# Fitting a nanobody to a SnoaL-like protein

The target was a SnoaL-like domain-containing protein from Pseudomonadota. All structures and binding outcomes here were computed, not measured.

Target sequence: MTANFTGPLEDRVAIREVIETYADAVNRFDEELWASLWVEDSHWDLSHYPELGIVNGKRAIVDLWRSAMPAYPQLSFMVTIGAIRVDGDAAEARAYISEVYAEPGTERDKRARACYNDRLVRRDGRWFLQSRVFNIIHQT

Starting nanobody, numbered sequentially like the target: QLQLVESGGGLVQAGGSMRLSCAASGTFNIDEMGWHRQAPGKQRELVAKINDDGIYYDDSVKGRFTISRDNTKNTVYLQMNSLKVEDTAVYYCAANPNKDARLYYWGQGTQVTVSS

In silico complex, binder last:
């Protein structure tokens, strides 16, 4: 039986804070903070939606995020971390996402539940997202 | 990546007409396209949108503005008639390739100025 949380405590706490900072940056629409969490050679895998695919490289990832965010000024992005497994300067994590939002032109709240499967790397004493793989669990 | 190129805009006298166009790059299907506007000192607001469920217009433009779409070219148009000074704003094309993904793409914006 593989434990959900393995590796040094300090690394697990730091990784938890990266993932929680991601959520905070989304909720506050803080582009600079959100961008700071990604390494240059990173991948945002949104291929659950064929139109989006895999977005490669920090520049492209941040450009897409910046373009998308004005449509949802009241988005709520909540995270619960399910697993963090550290192996040296690499780590994997699983994070569950709950989003509440309204589409432009409506007042009805919509909901999405999703999961991110992450790979993280430690560079210069800090942990960064190297890849996030998005999968929807349920969406109204 | 999806990119949007707006055209049209400029200066027009009140009561006049103007047509905006916006072409999306790429060949994949786009669920929803539309127009938003931002007047000085105000937040960006939805003007009109079109998707498979139908067409939406903000109350302030109903009867004066018409949105239409050419799906073969991924192009959306906004015909603006009976323009008023309060229609002065930067108009942004918006596209949502998949509404469930909640990722809107925006054009650079085009200025529409209505003089009295």
């Amino acid at each position: 039986m593989t434990a959900n949380f393995t590796g040094p405590l300090e690394d697990r706490v730091a990784i938890r804070e990266v993932i929680e900072t991601y959520a905070d940056a989304v909720n506050r629409f803080d582009e600079e903070l959100w961008a700071s969490l990604w390494v240059e050679d990173s991948h945002w895998d949104l291929s659950h939606y064929p139109e989006l695919g895999i977005v490669n490289g920090k520049r492209a990832i941040v450009d897409l995020w910046r373009s998308a965010m004005p449509a949802y000024p009241q988005l709520s992005f909540m995270v619960t971390i399910g697993a963090i497994r550290v192996d040296g300067d690499a780590a994997e994590a699983r994070a569950y996402i709950s989003e509440v939002y309204a589409e432009p032109g409506t007042e009805r709240d919509k909901r999405a539940r999703a999961c991110y499967n992450d790979r993280l790397v430690r560079r210069d004493g800090r942990w960064f997202l190297q890849s996030r793989v998005f999968n929807i669990i349920h969406q109204t | 990546q999806l990119q949007l190129v707006e055209s049209g805009g400029g200066l027009v006298q009140a009561g006049g007409s103007m047509r905006l166009s916006c072409a999306a790059s790429g060949t994949f299907n786009i669920d929803e396209m539309g127009w938003h506007r931002q007047a000085p000192g105000k937040q960006r607001e939805l003007v009109a949108k079109i998707n498979d469920d139908g067409i939406y217009y903000d109350d302030s433009v109903k009867g004066r503005f018409t949105i239409s779409r050419d799906n073969t070219k991924n192009t959306v148009y906004l015909q603006m008639n009976s323009l008023k000074v309060e229609d002065t704003a930067v108009y942004y094309c918006a596209a949502n390739p998949n509404k469930d993904a909640r990722l809107y793409y925006w054009g650079q914006g085009t200025q529409v100025t209505v003089s009295s």

The starting binder engaged mainly through CDR3. Its Arg102 formed a salt bridge with target Glu99, while its Leu103 and Tyr105 lay against target Leu52 and Leu64. To one side, CDR2 and the framework met the target loop carrying Pro104 and Gly105. This design was the first reference, the best design so far against which a variant was compared.

## 1. N98F/A101L

Binder Asn98 rested against target Glu51, and binder Ala101 against target Tyr49. With both replaced, computed binding went down. The variant could not be placed reliably, so crowding by the larger hydrophobic side chains is only a guess.

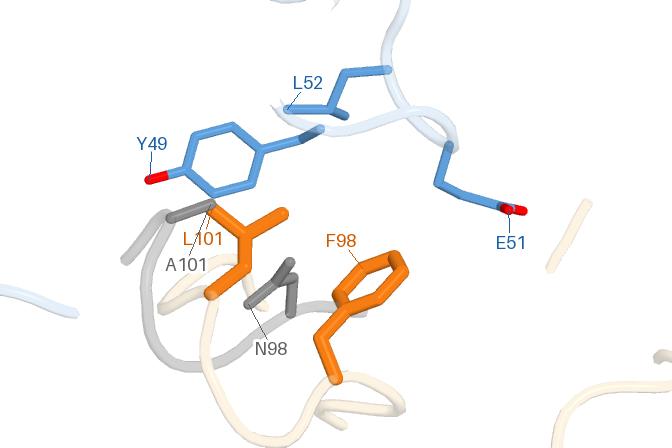
N98F/A101L near target Tyr49, Glu51 and Leu52, with old side chains gray, new ones orange and target residues blue. Throughout, dashed lines are the polar contacts of just the one model drawn; the discussion ignores those that don't recur across predictions.

## 2. F28K/R102Q

In CDR1, Phe28 touched target Glu51, while binder Arg102 met target Tyr72 and Tyr101 as well as Glu99. The variant was predicted to bind worse. Its position was uncertain, but neutral glutamine cannot form arginine's salt bridge, which may have contributed.

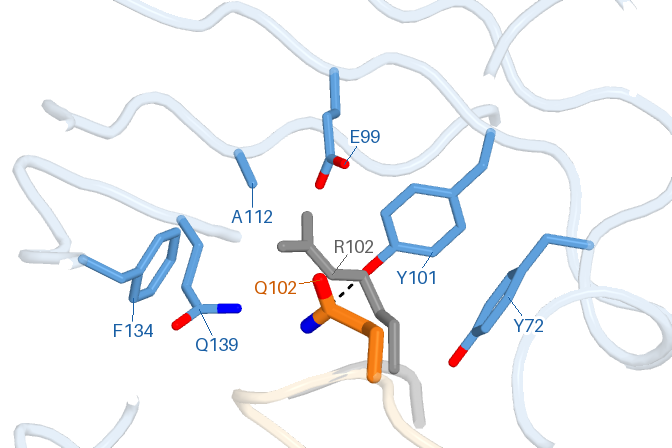
R102Q among target Tyr72, Glu99 and Tyr101.

## 3. Y56E

Tyr56, in CDR2, leaned on target Gly105. The glutamate variant came out ahead in the prediction and became the reference. Glu56 formed a salt bridge with target Arg108, the likely source of the gain. Nearby, binder Leu46 acquired a backbone hydrogen bond to target Gly105, while binder Lys49 lost its bond to target Pro104.

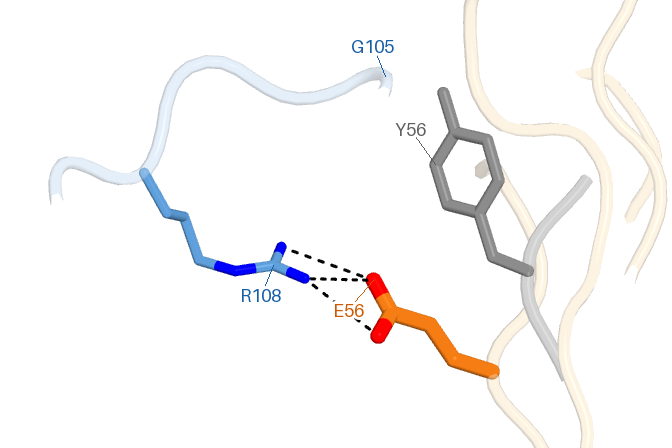
Y56E beside target Gly105 and Arg108.

## 4. R102F/L103G

Binder Arg102 still paired with target Glu99, and binder Leu103 covered target Leu52 and Ala68. Computed binding fell sharply. No dependable pose emerged; losing the charge, stripping a hydrophobic side chain or loosening the loop with glycine could each have mattered.

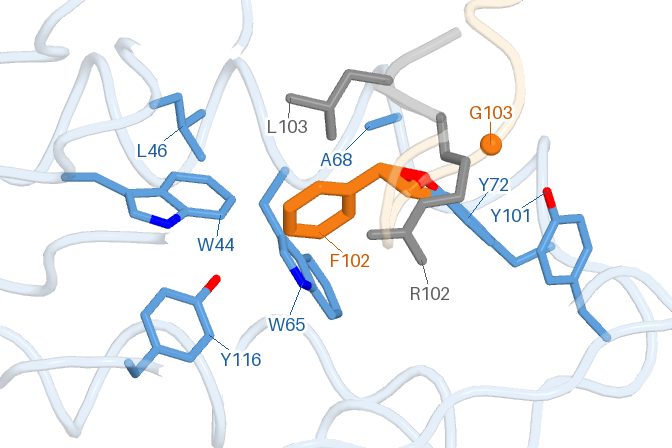
R102F/L103G with target Leu46, Ala68, Tyr72 and Tyr101.

## 5. N98Y

In this reference, binder Asn98 hydrogen-bonded to target Glu51. Tyrosine left predicted binding about the same and was not kept. The ring lay against that glutamate without the hydrogen bond, suggesting the bond was dispensable.

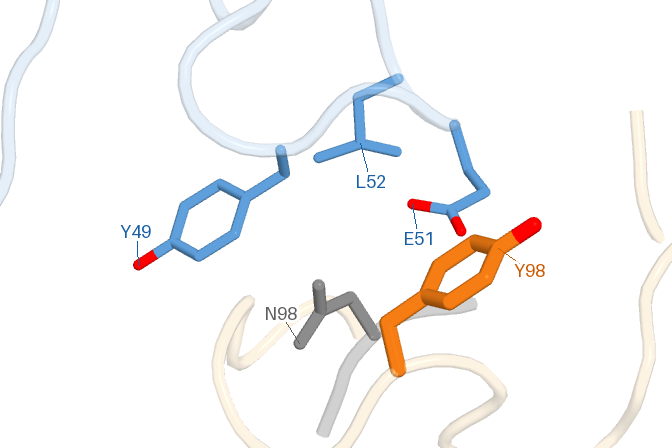
N98Y near target Tyr49, Glu51 and Leu52.

## 6. E56Y/A101L

Binder Glu56 paired with target Arg108, while binder Ala101 sat against target Tyr49 and Leu52. The variant was predicted to bind far more weakly and had no reliable placement. Restoring tyrosine presumably surrendered the salt bridge, and leucine at 101 may have added a cost.

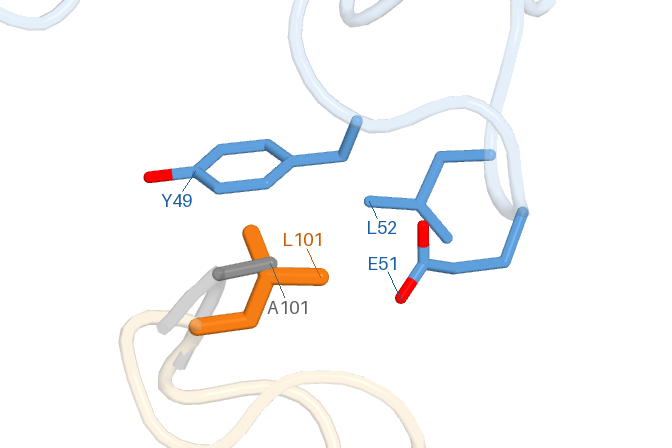
A101L beside target Tyr49, Glu51 and Leu52.

## 7. P97L/L103Y

Binder Pro97 touched target Glu51, and binder Leu103 touched target Leu52 and Ala68. Computed binding went up greatly, making this the reference. Tyr103 spanned target Leu52, Leu64 and Ala68 and hydrogen-bonded to target Ser67, whereas binder Leu97 only grazed the glutamate. A ring tipped with a hydroxyl plausibly suits this hydrophobic patch and its polar edge, though removing proline may also have helped.

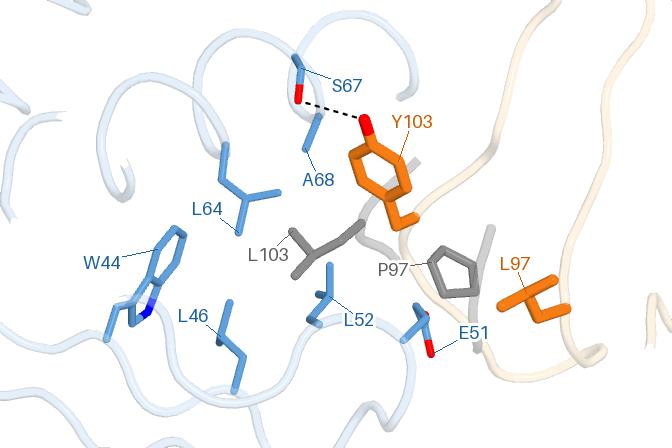
P97L/L103Y with target Glu51, Leu52, Leu64, Ser67 and Ala68.

## 8. E56W

Binder Glu56 now sat close to the like-charged target Glu103 while still bridging to target Arg108. With tryptophan, the design was predicted to bind much worse and found no clear pose. The salt bridge apparently outweighed any repulsion, although the indole's bulk may also have hurt.

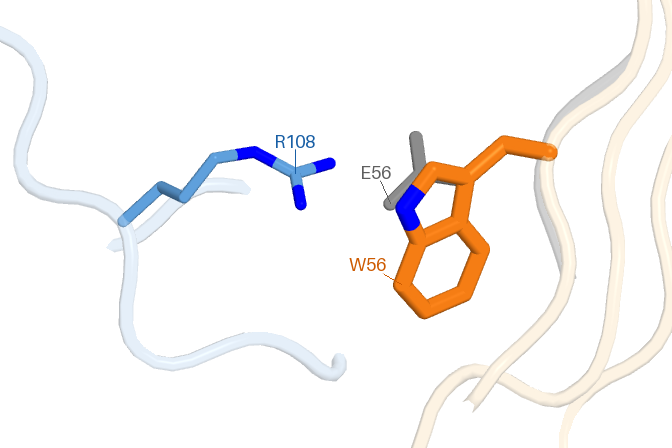
E56W laid onto the earlier design's pose, beside target Arg108.

## 9. F28L/A101S

Binder Phe28 no longer had a consistent partner, and binder Ala101 only brushed target Tyr49 and Glu51. This pair was predicted to bind more tightly and was carried forward. Leu28 stayed unengaged, but Ser101 hydrogen-bonded to target Glu51. A small donor beside a carboxylate is the likelier explanation, though neither replacement was tested alone.

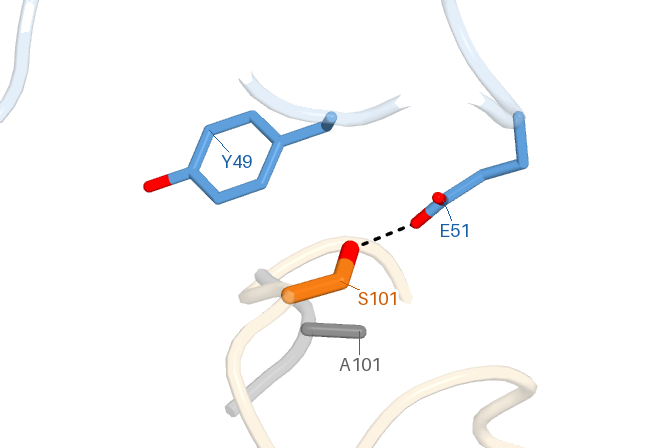
A101S next to target Tyr49 and Glu51.

## 10. Y103A/Y104N

Binder Tyr103 lay along the target helix at Leu64, Ser67 and Ala68, and binder Tyr104 rested on target Pro104. The variant came out far behind in the prediction. Its placement was unresolved, probably because removing both rings took away too much contact surface.

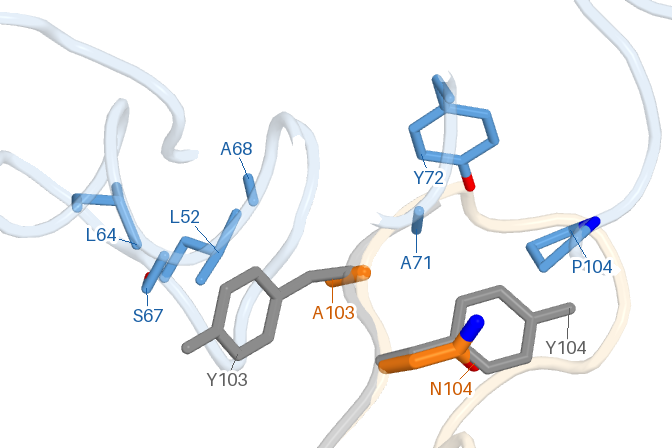
Y103A/Y104N laid onto the earlier design's pose, with target Leu64, Ser67, Ala68 and Pro104.

## 11. N96L/R102W

Binder Asn96 made no lasting target contact, while binder Arg102 held target Glu99, Tyr72 and Tyr101. Computed binding went up, and the variant became the reference. Leu96 remained off the interface. Trp102 kept the backbone hydrogen bond to target Tyr72 and nestled among target Leu46, Tyr49, Leu52, Ala68 and Tyr72. Burying the indole there probably more than repaid the lost salt bridge, though an indirect effect of Leu96 is possible.

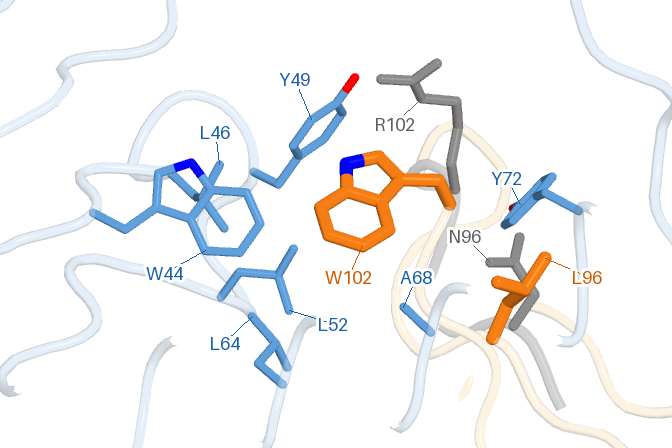
N96L/R102W with target Leu46, Tyr49, Leu52, Ala68 and Tyr72.

## 12. D100Q/W102Y

Binder Asp100 bonded through its backbone to target Gln139, and binder Trp102 occupied the hydrophobic pocket. The variant was predicted to bind far worse. Gln100 retained the backbone bond and added one to target Tyr49. Tyr102 hydrogen-bonded to target Glu99 but made no contact with the pocket's leucines, suggesting that new polar bonds could not replace the lost packing.

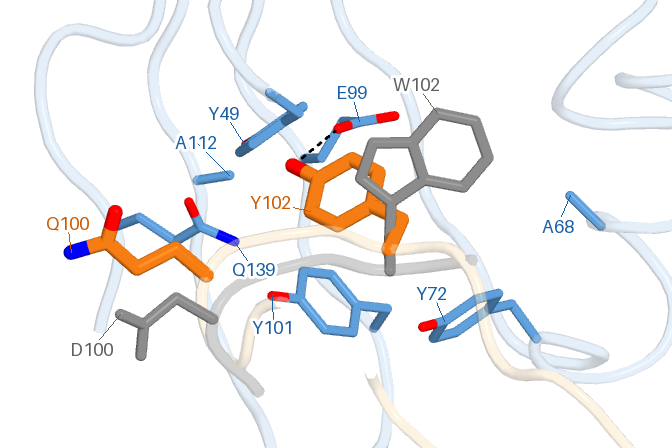
D100Q/W102Y with target Tyr49, Tyr72, Glu99 and Gln139.

## 13. L97F/S101K

Binder Leu97 and Ser101 both met target Glu51, the serine through a hydrogen bond. Computed binding dropped steeply. Phe97 still touched that glutamate and Lys101 formed a salt bridge with it, but binder Trp102 lost contact with target Leu46 and Leu52. The larger side chains may have unseated the tryptophan.

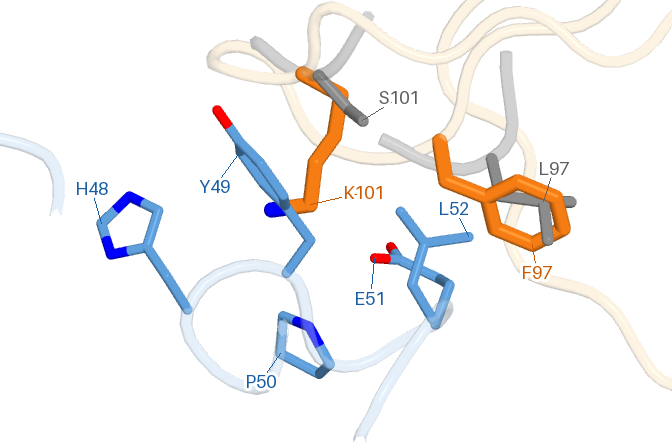
L97F/S101K near target Tyr49, Pro50, Glu51 and Leu52.

## 14. L97R/K99S

Binder Leu97 lay against target Glu51, while binder Lys99 had no regular partner. Predicted binding was essentially unchanged, so the reference stood. Arg97 touched the glutamate without forming a salt bridge and Ser99 stayed free, consistent with little change at the interface.

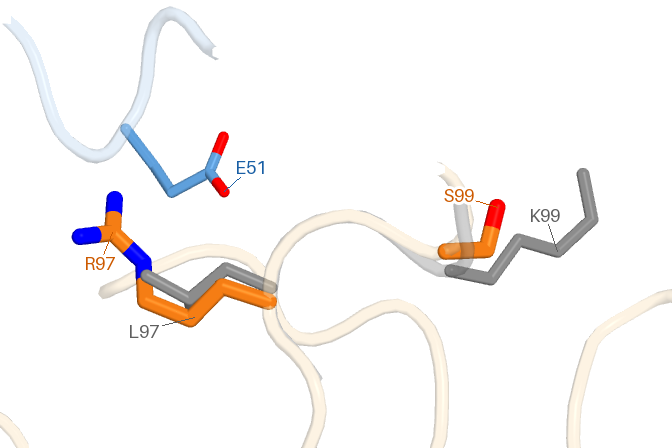
L97R/K99S with target Glu51.

## 15. E56W/Y103I

Binder Glu56 held target Arg108, and binder Tyr103 hydrogen-bonded to target Ser67. The variant was predicted to bind much more weakly, with no trustworthy pose. E56W had already been very costly alone, so isoleucine's share could not be judged.

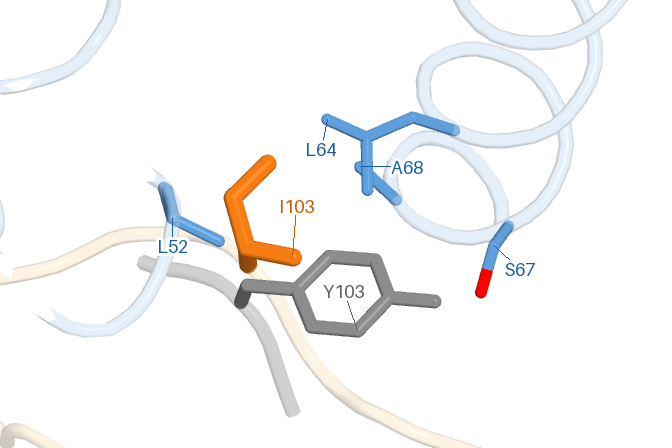
Y103I among target Leu52, Leu64, Ser67 and Ala68.

## 16. N98K/Y103L

Binder Asn98 and Tyr103 hydrogen-bonded to target Glu51 and Ser67, respectively. The variant came out behind in the prediction. Lys98 touched the glutamate without a salt bridge, and Leu103 kept the hydrophobic contacts but not the serine. Since position 98 had lost its bond harmlessly before, the missing tyrosine is the likelier cause.

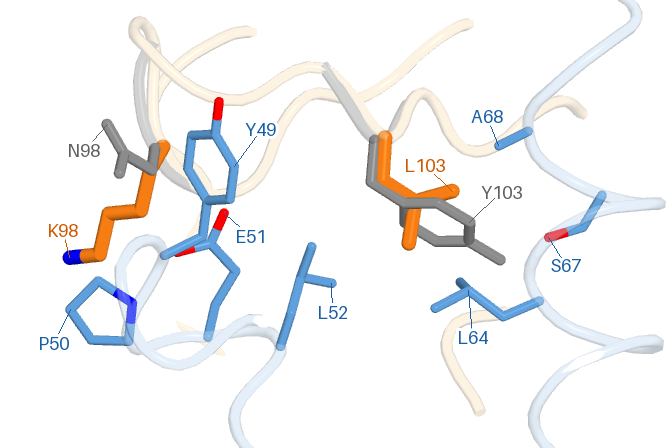
N98K/Y103L with target Glu51, Leu52, Leu64, Ser67 and Ala68.

## 17. Y103E

Binder Tyr103 covered target Leu52, Leu64, Ser67 and Ala68. With glutamate there, computed binding went down heavily. The complex could not be modelled with confidence, but a carboxylate would be expected to fare poorly on so nonpolar a surface.

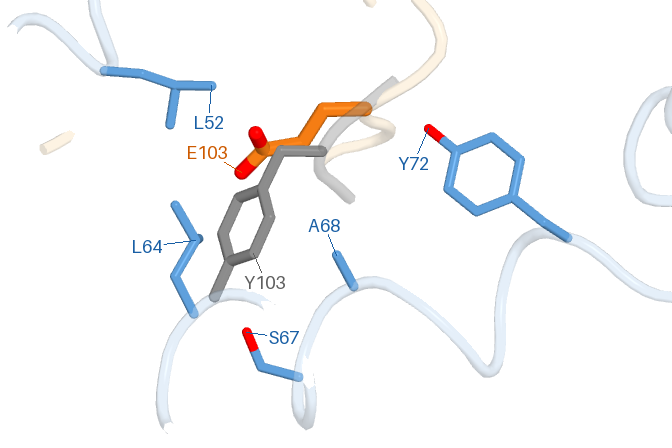
Y103E beside target Leu52, Leu64, Ser67 and Ala68.

## The final design and what this target wants

The best design was variant 11, carrying F28L/Y56E/N96L/P97L/A101S/R102W/L103Y. It was predicted to bind far better than the start, with a confidently modelled interface.

Final sequence: QLQLVESGGGLVQAGGSMRLSCAASGTLNIDEMGWHRQAPGKQRELVAKINDDGIEYDDSVKGRFTISRDNTKNTVYLQMNSLKVEDTAVYYCAALLNKDSWYYYWGQGTQVTVSS

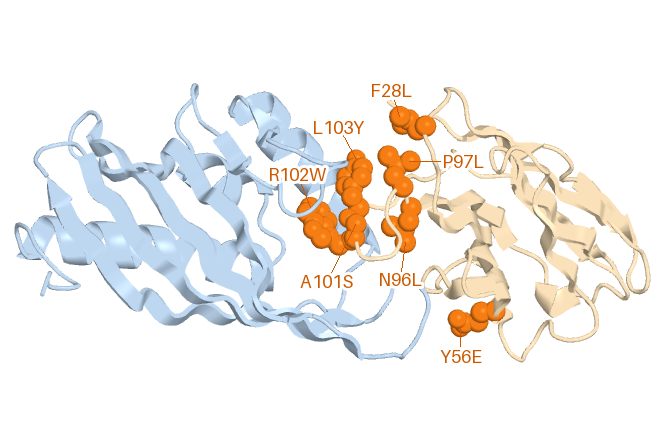
The final complex, with the target pale blue, the binder pale orange and side chains that differ from the start as orange spheres.

The predictions favor neighbouring aromatic anchors in CDR3: tryptophan at 102 for the pocket lined by target Leu46, Tyr49, Leu52, Ala68 and Tyr72, and tyrosine at 103 to cover the helix and bond to target Ser67. Around them, they favor glutamate at binder position 56, facing target Arg108, and a small donor such as serine at 101, facing target Glu51. Only positions 56 and 103 among these were tested by single replacements. Binder positions 97 to 99 appeared more tolerant.

The predictions argue against aromatics at binder position 56, bulky residues at 101, and small or acidic ones at 103. An added hydrogen bond or salt bridge did not rescue any variant that lost hydrophobic packing at 102.